Designing a minibinder against a bacterial PhoU domain-containing protein

Target sequence: MKDINMNKRFHTALAKIKQQILLLGSKVEERVHLATSAIASCNAESATKVIKSDFEIDEFEVEIEEECLKALALYQPVAVDLRFLIAVIKINNDLERIGDQAVNIAQRVMTMSKETHGCNFFFDYSVMVKKPK

Starting binder, 88 residues: AEEARMMEELFVLLRKFRRVIKELMAFAAAFAKSGNGNGNGSDDAADLFDDIIDAAKQLDKWDKRMKRLFRIEEDEEERREEREEIEE

Structure prediction before any mutation:
Amino acid sequence: MKDINMNKRFHTALAKIKQQILLLGSKVEERVHLATSAIASCNAESATKVIKSDFEIDEFEVEIEEECLKALALYQPVAVDLRFLIAVIKINNDLERIGDQAVNIAQRVMTMSKETHGCNFFFDYSVMVKKPK
Amino acid sequence: AEEARMMEELFVLLRKFRRVIKELMAFAAAFAKSGNGNGNGSDDAADLFDDIIDAAKQLDKWDKRMKRLFRIEEDEEERREEREEIEE
């Protein structure tokens, strides 16, 4: 059922999906980095930014899954291409879970930032990332 | 050509995530030092420690799947990371 134009459209869809998963990875990396920074600063405002941004990650994860499902339905790929799309779906779910973990960390920081001793024993973060190069 | 560019973007992303994993594990080590003998810690600190460890494990698992998905030669990626670690 495939012709040359259908094959070109499939590879275009794969290229888009690859770009989307890399972009989602970048968004998730930024959120986890913000969460680690919130630990070091014990800053409720920074933690709030992480919590608000996770909704964006969830929406993007849904978009990537939709693109994968559309590609499966339209092109019915086999072998290596099928395995690729299935693996992307798994990796996409992993990224969403990692985003959720960043939110969990941020929520803990918010709770601890309200206590007298807060995140006091976490100040070693500045020693670890203080080196300029 | 376009595949090479995407692979470069992937290597940059993987390097950024490994840096984040190192940061998380450093915080976990700090928690272990202060939490084991410190009575002023709290259940919140222990829960944060668990969340940090879980995040690092999830990131490591994701890292391995990404390398497998893009068929990254593990020795090539390891060589790049070894060069960057030496600069530390």

The site is a largely helical face of the target. Nonpolar residues such as Leu22, Val32, Ile39, Ile91, Ile98, Ile105 and Phe121 lie among charged ones, including Glu29, Asp94 and Arg108. The binder lays two helices across this face. All structures and effects on binding described here are computed, not measured.

Every mutation is in the binder, and the residues it contacts are the target's. Each mutant is compared with the baseline, the best design so far, which at first is the starting binder.

Mutant 1 has leucine in place of Ala55, a second-helix residue that only grazes the target's Gln101 and Ile105. The mutation is predicted to stabilize the complex. Leucine packs against both residues and reaches Ile98, probably filling space that a methyl group leaves empty. The binder's Asp44 also gains a salt bridge to the target's Arg108. This mutant becomes the baseline.

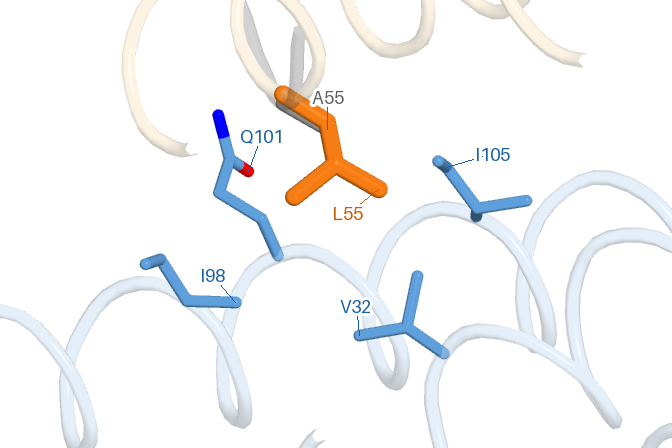
Leucine in place of Ala55 near Val32, Ile98, Gln101 and Ile105, with the old side chain gray, the new one orange and the target's residues blue. Here and below, any dashes link polar atoms that lie close in one sampled model; the discussion ignores those that don't recur across predictions.

Mutant 2 has methionine in place of Lys16, which rests on the target's Glu29 from the first helix, and serine in place of Asp54, which brushes Gln101. Together they are predicted to destabilize the complex, so the baseline stays. Both positions keep their contacts. Losing a positive charge beside Glu29 may be the cost, although the serine could contribute.

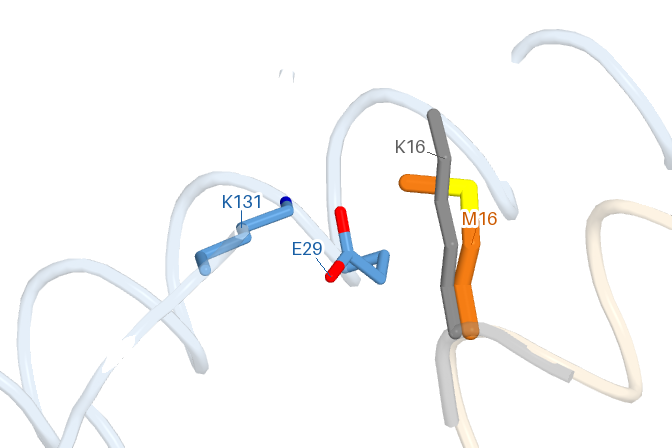
Methionine in place of Lys16, with the target's Glu29 and Lys131.

Mutant 3 puts histidine in place of Lys16, the neighbor of the target's Glu29, and serine in place of Ala30, which has no lasting contact. The prediction is a destabilized complex, and neither mutation is kept. Histidine still meets Glu29 and serine makes no stable contact, while the binder's Leu24 leaves Thr36 and its Asp44 loses the salt bridge. Histidine is mostly uncharged at neutral pH, so both replacements of Lys16 fit a preference for positive charge, though neither is tested alone.

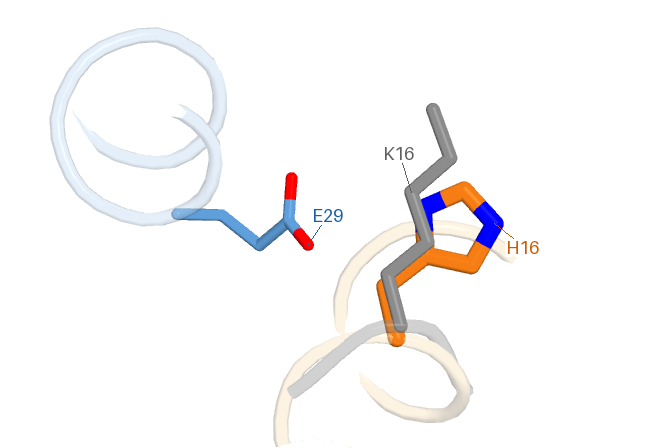
Histidine in place of Lys16, with the target's Glu29.

Mutant 4 has tyrosine in place of Met6, which lies against the target's Lys18 and Leu22 near the start of the first helix. This is predicted to destabilize the complex and is dropped. Tyrosine keeps both partners, but the binder again loses its Leu24 contact and Asp44 salt bridge. The rigid ring may shift the binder slightly; the local contacts offer no explanation.

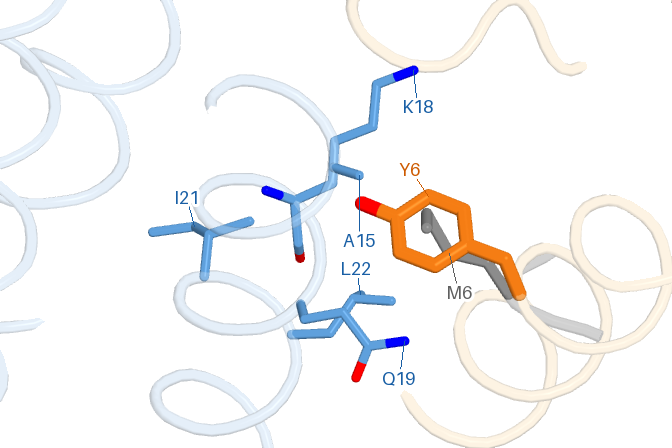
Tyrosine in place of Met6, with the target's Lys18, Gln19 and Leu22.

Mutant 5 combines serine in place of Phe31, which contacts the target's Phe121, with isoleucine in place of Leu48, which nestles among Ile105, Arg108, Met112 and Phe122. The pair is predicted to destabilize the complex severely, and the baseline stands. No reliable binding arrangement emerges, so new contacts cannot be read. Serine removes an aromatic surface, while isoleucine branches close to the backbone and suits helices less well than leucine. Either could be responsible.

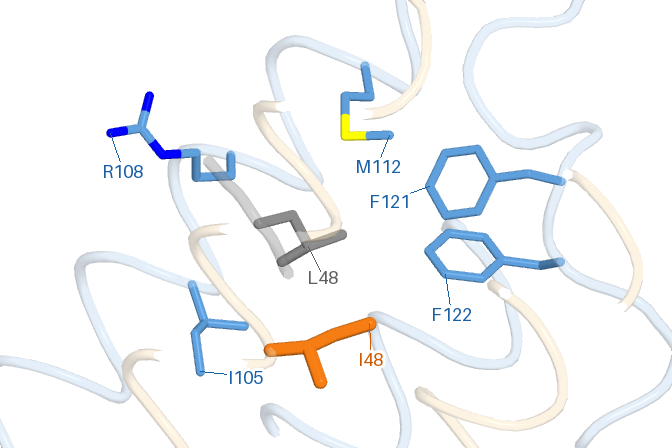
Isoleucine in place of Leu48, overlaid on the earlier design's pose, with the target's Ile105, Arg108, Met112, Phe121 and Phe122.

Mutant 6 has isoleucine in place of Asp47 and glutamine in place of Asp51. Both aspartates form salt bridges with the target's Arg108, and Asp51 also touches Ile105. These mutations are predicted to stabilize the complex, and both enter the baseline. Ile47 lies along Arg108 and Gln51 against Ile105, while the binder's Asp44 adds packing on Arg108 and its Leu48 reaches Val109. Exposed salt bridges often yield little because charged groups must shed water, so uncharged packing may serve better here, with Asp44 left to pair with the arginine.

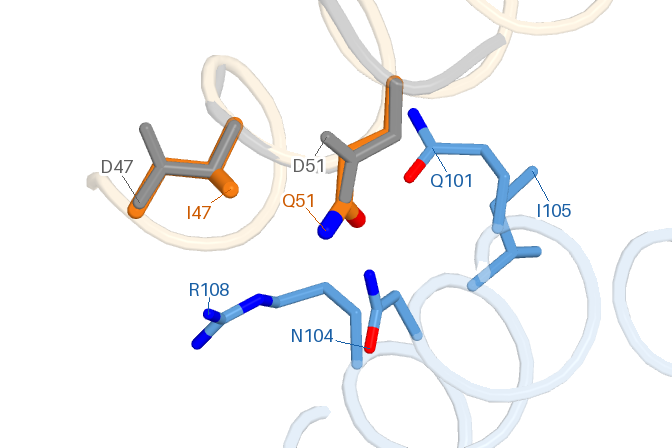
Isoleucine in place of Asp47 and glutamine in place of Asp51, with the target's Gln101, Asn104, Ile105 and Arg108.

Mutant 7 has isoleucine in place of Leu24, which sits on the target's Thr36, and phenylalanine in place of Leu55, which contacts Ile98, Gln101 and Ile105. A large destabilization is predicted, and both are discarded. Phenylalanine adds Val32 and Ala102 to its partners, but Ile24 scarcely reaches Thr36. The binder's Phe17 also leaves Gly25, and its Glu23 loses a hydrogen bond to Thr36. The ring may wedge the first helix away, or isoleucine may fit poorly. Extra contacts at one position do not guarantee a better interface.

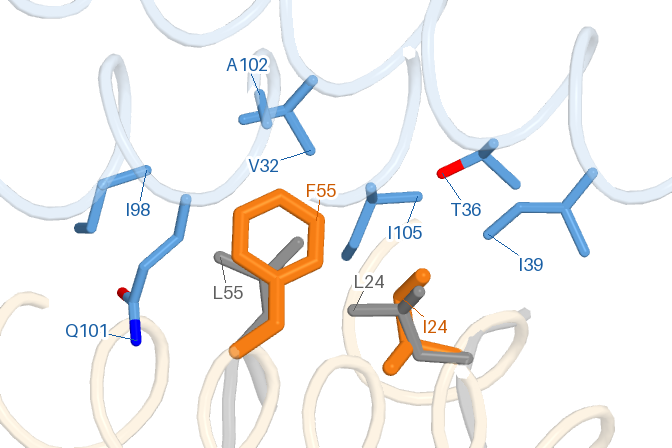
Phenylalanine in place of Leu55 and isoleucine in place of Leu24, with the target's Val32, Thr36, Ile98, Gln101 and Ile105.

Mutant 8 has valine in place of Ala45, which touches the target's Phe121, and methionine in place of Arg65, which contacts Ile91 and pairs with Asp94. Predicted stability is about the same, so the baseline stays. Valine keeps Phe121, and methionine lies against Lys90 and Ile91. The binder's Lys61 takes over the salt bridge to Asp94, which may compensate for the missing arginine.

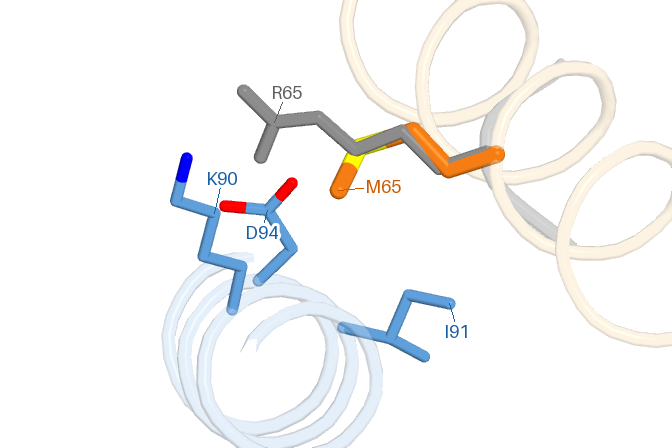
Methionine in place of Arg65, with the target's Lys90, Ile91 and Asp94.

Mutant 9 has isoleucine in place of Glu23, which hydrogen-bonds to the target's Thr36 and touches Val129, and methionine in place of Phe27, which covers Thr36, Ile39, Ala40 and Tyr125. The complex is predicted to be about as stable as before, and neither is adopted. Ile23 packs on Thr36, Met128 and Val129. Met27 retains the ring's partners and adds a backbone hydrogen bond with Tyr125, suggesting that a long nonpolar chain can substitute for the ring.

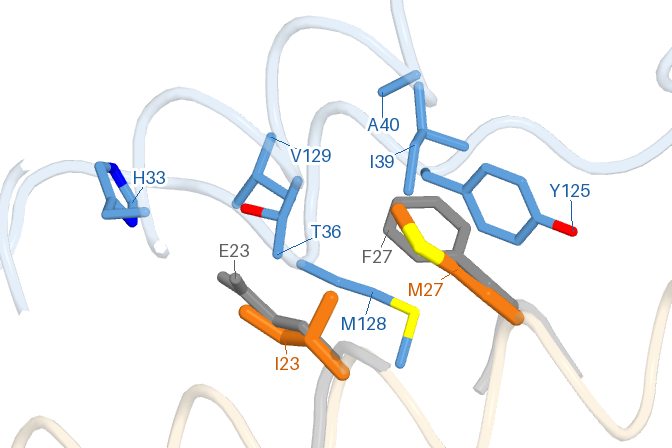
Methionine in place of Phe27 and isoleucine in place of Glu23, with the target's Thr36, Ile39, Ala40, Tyr125, Met128 and Val129.

Mutant 10 has aspartate in place of Ala26, a first-helix residue just within reach of the target's Met128 and Val129. The predicted effect is neutral, leaving the baseline unchanged. Aspartate makes no persistent contact, and its charge can probably remain in water.

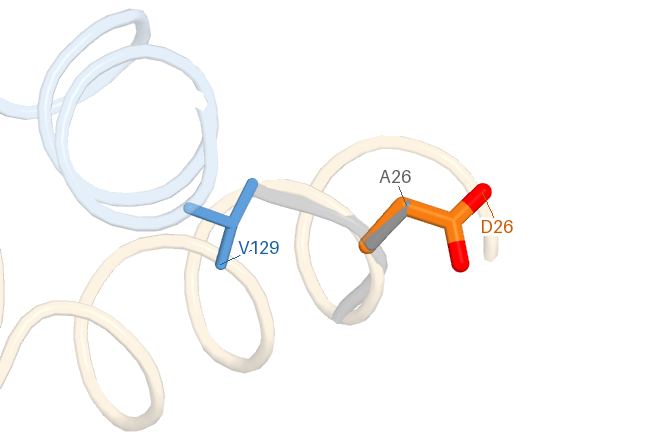
Aspartate in place of Ala26, with the target's Val129.

Mutant 11 has phenylalanine in place of Asn36, which touches the target's Phe121 from the loop between the binder's helices, and glutamate in place of Asp54, at the fringe of Gln101. The pair is predicted neither to stabilize nor to destabilize the complex appreciably, and is not kept. Phe36 finds no regular partner and Glu54 remains marginal. A flexible, glycine-rich loop may be unable to hold a ring against the target.

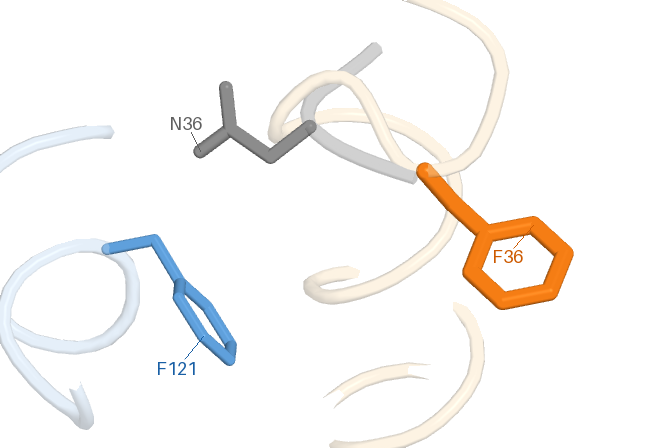
Phenylalanine in place of Asn36, with the target's Phe121.

Mutant 12 has asparagine in place of Phe27, which spans the target's Thr36, Ile39, Ala40 and Tyr125, and serine in place of Ala30, which in this baseline touches Tyr125. This is predicted to destabilize the complex greatly, and the baseline holds. Asn27 hydrogen-bonds to the backbone of Thr36 and keeps Ile39, but neither position now packs on Tyr125, and the binder's Glu23 loses its hydrogen bond. Since methionine is tolerated at 27, lost nonpolar bulk is a likely cause. Ser30, also present in mutant 3, may share the blame.

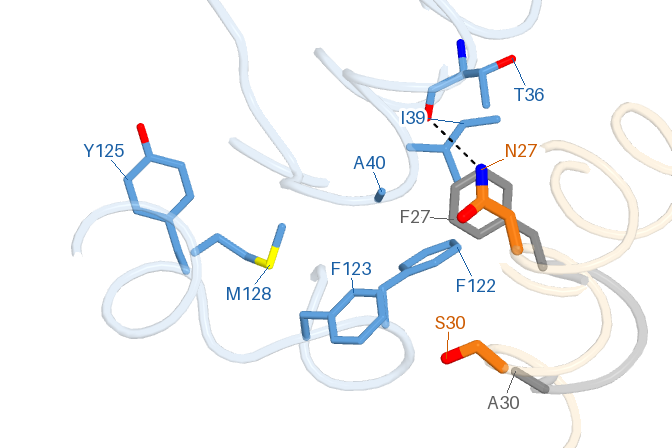
Asparagine in place of Phe27 and serine in place of Ala30, with the target's Thr36, Ile39, Ala40 and Tyr125.

Mutant 13 has arginine in place of Gln51, which leans on the target's Ile105. Destabilization is predicted, so glutamine stays. Arginine keeps that contact but brings its positive charge close to Arg108, and repulsion is the likely penalty.

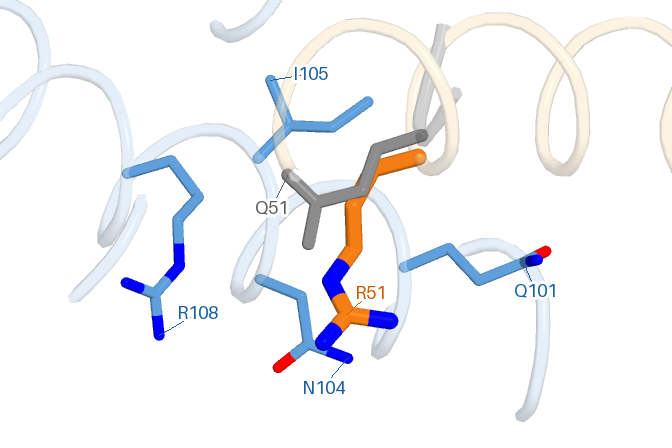
Arginine in place of Gln51, with the target's Gln101, Asn104, Ile105 and Arg108.

Mutant 14 changes two loop residues, with arginine in place of Asn36, which contacts the target's Phe121, and isoleucine in place of Gly41, which skims it. Predicted stability hardly moves, and the baseline is retained. Neither new side chain settles on the target, suggesting again that these loop positions contribute little.

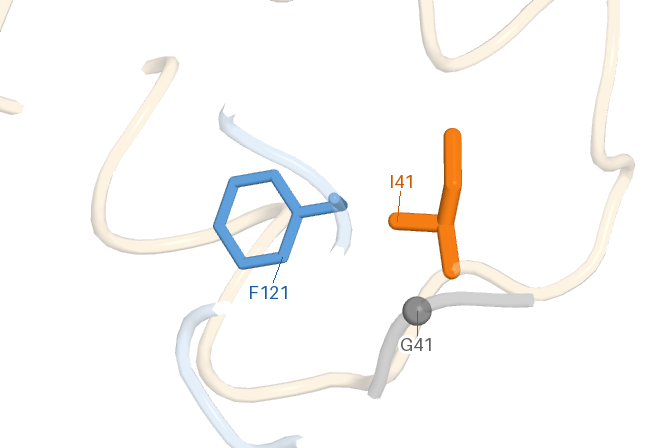
Isoleucine in place of Gly41, with the target's Phe121.

Mutant 15 has valine in place of Asn36, beside the target's Phe121, and arginine in place of Ile52, which packs on Ile39 from the second helix. The mutations are predicted to destabilize the complex sharply and are set aside. The binder has no dependable placement on the target. Because position 36 tolerates both phenylalanine and arginine, suspicion falls on Arg52, which would force a long, charged side chain into a nonpolar contact.

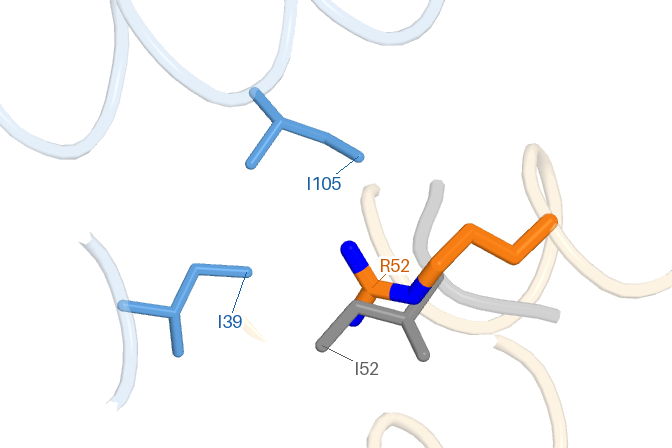
Arginine in place of Ile52, with the target's Ile39 and Ile105.

Mutant 16 has methionine in place of Gln58 and tyrosine in place of Leu59, second-helix neighbors that both contact the target's Ile98. The pair is predicted to stabilize the complex and becomes the baseline. Met58 spreads across Arg97, Ile98 and Gln101, whereas Tyr59 only grazes Ile98. The first helix also adjusts: the binder's Phe17 trades Gly25 for Ile98, its Val20 gains His33, and its Glu23 gives up the hydrogen bond to Thr36. Better coverage of Ile98 may explain the gain, but the two mutations cannot be credited separately.

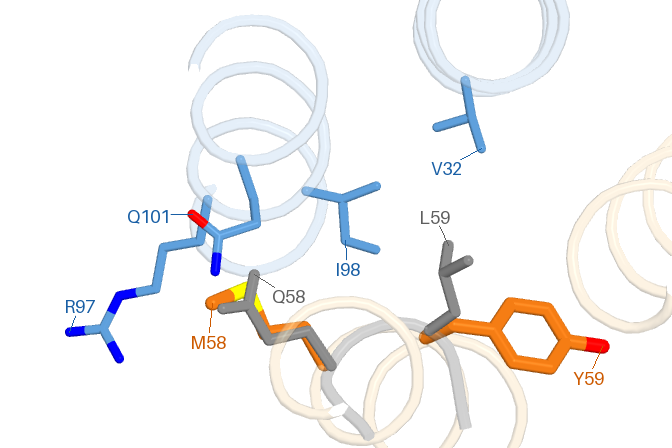
Methionine in place of Gln58 and tyrosine in place of Leu59, with the target's Val32, Arg97, Ile98 and Gln101.

Mutant 17 has alanine in place of Ile21, which lightly touches the target's Val32, and phenylalanine in place of Tyr59, at the edge of Ile98. This combination is predicted to destabilize the complex, so the baseline remains. Ala21 loses touch with the target, while Phe59 packs on Val32 and Ile98. Among other shifts, the binder's Phe17 and Val20 lose the contacts gained in mutant 16. Ile21 may brace the binder's helices, or the tyrosine hydroxyl may help set the packing.

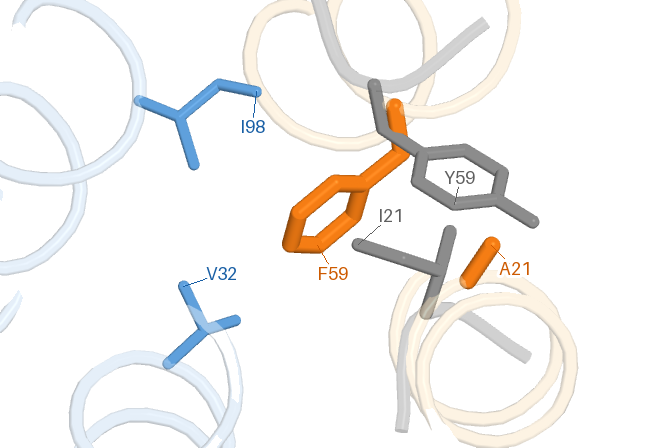
Phenylalanine in place of Tyr59 and alanine in place of Ile21, with the target's Val32 and Ile98.

Mutant 18 has asparagine in place of Ala30, which has no consistent target contact in this baseline. Little change in stability is predicted, and alanine is kept. Asn30 reaches the target's Tyr125 while the binder's Phe31 loses Phe121, an exchange that may roughly cancel.

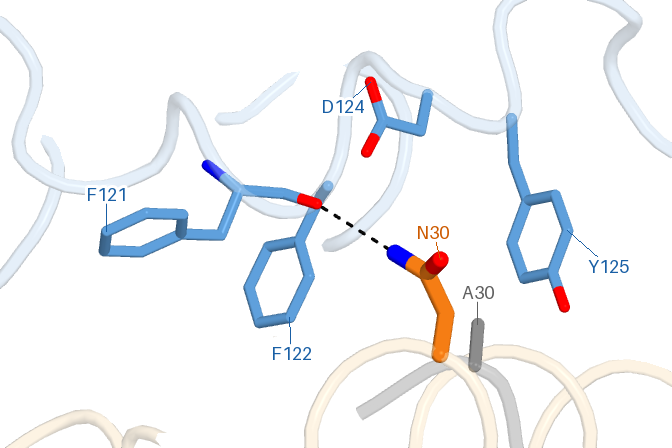
Asparagine in place of Ala30, with the target's Phe121, Phe122, Asp124 and Tyr125.

The best design overall is mutant 16, which carries Ile47, Gln51, Leu55, Met58 and Tyr59, all on the second helix. It is predicted to form a far more stable complex than the starting binder, and its interface is modelled with confidence.

Final sequence: AEEARMMEELFVLLRKFRRVIKELMAFAAAFAKSGNGNGNGSDDAAILFDQIIDLAKMYDKWDKRMKRLFRIEEDEEERREEREEIEE

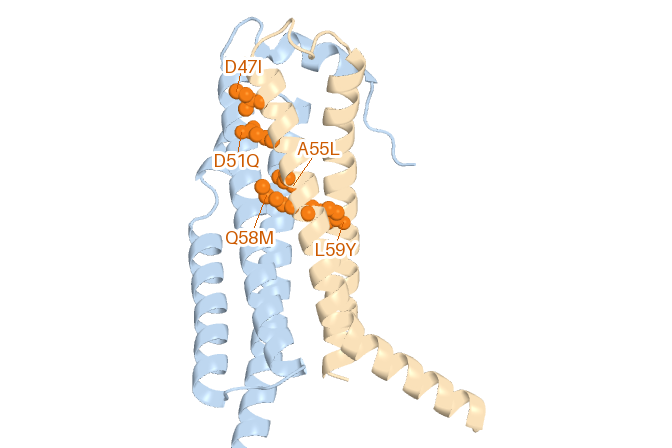
The whole final complex, with the target pale blue, the binder pale orange and the side chains that differ from the start as orange spheres.

The predictions favor a binder that covers the target's Ile98, Gln101 and Ile105 with well-fitted, mostly nonpolar side chains. Leucine at binder position 55 has the clearest support, with Met58 and Tyr59 favored as a pair. Near the target's Arg108, the preferred arrangement is uncharged Ile47 and Gln51, with Asp44 supplying the salt bridge. The patch around the target's Ile39 appears to need a large nonpolar residue at binder position 27 and a nonpolar one at 52.

The predictions also favor keeping the binder's Met6 and, less certainly, Lys16, Ile21, Leu24, Phe31 and Leu48. Its Phe17, Trp62 and Leu69 pack against the target too, but are untested. Binder positions 26, 36 and 41 offer little predicted gain. The changes to avoid are positive charge beside the target's Arg108, tyrosine at binder position 6 and, on the evidence of paired mutations, a short polar residue at 27, arginine at 52 and phenylalanine at 55.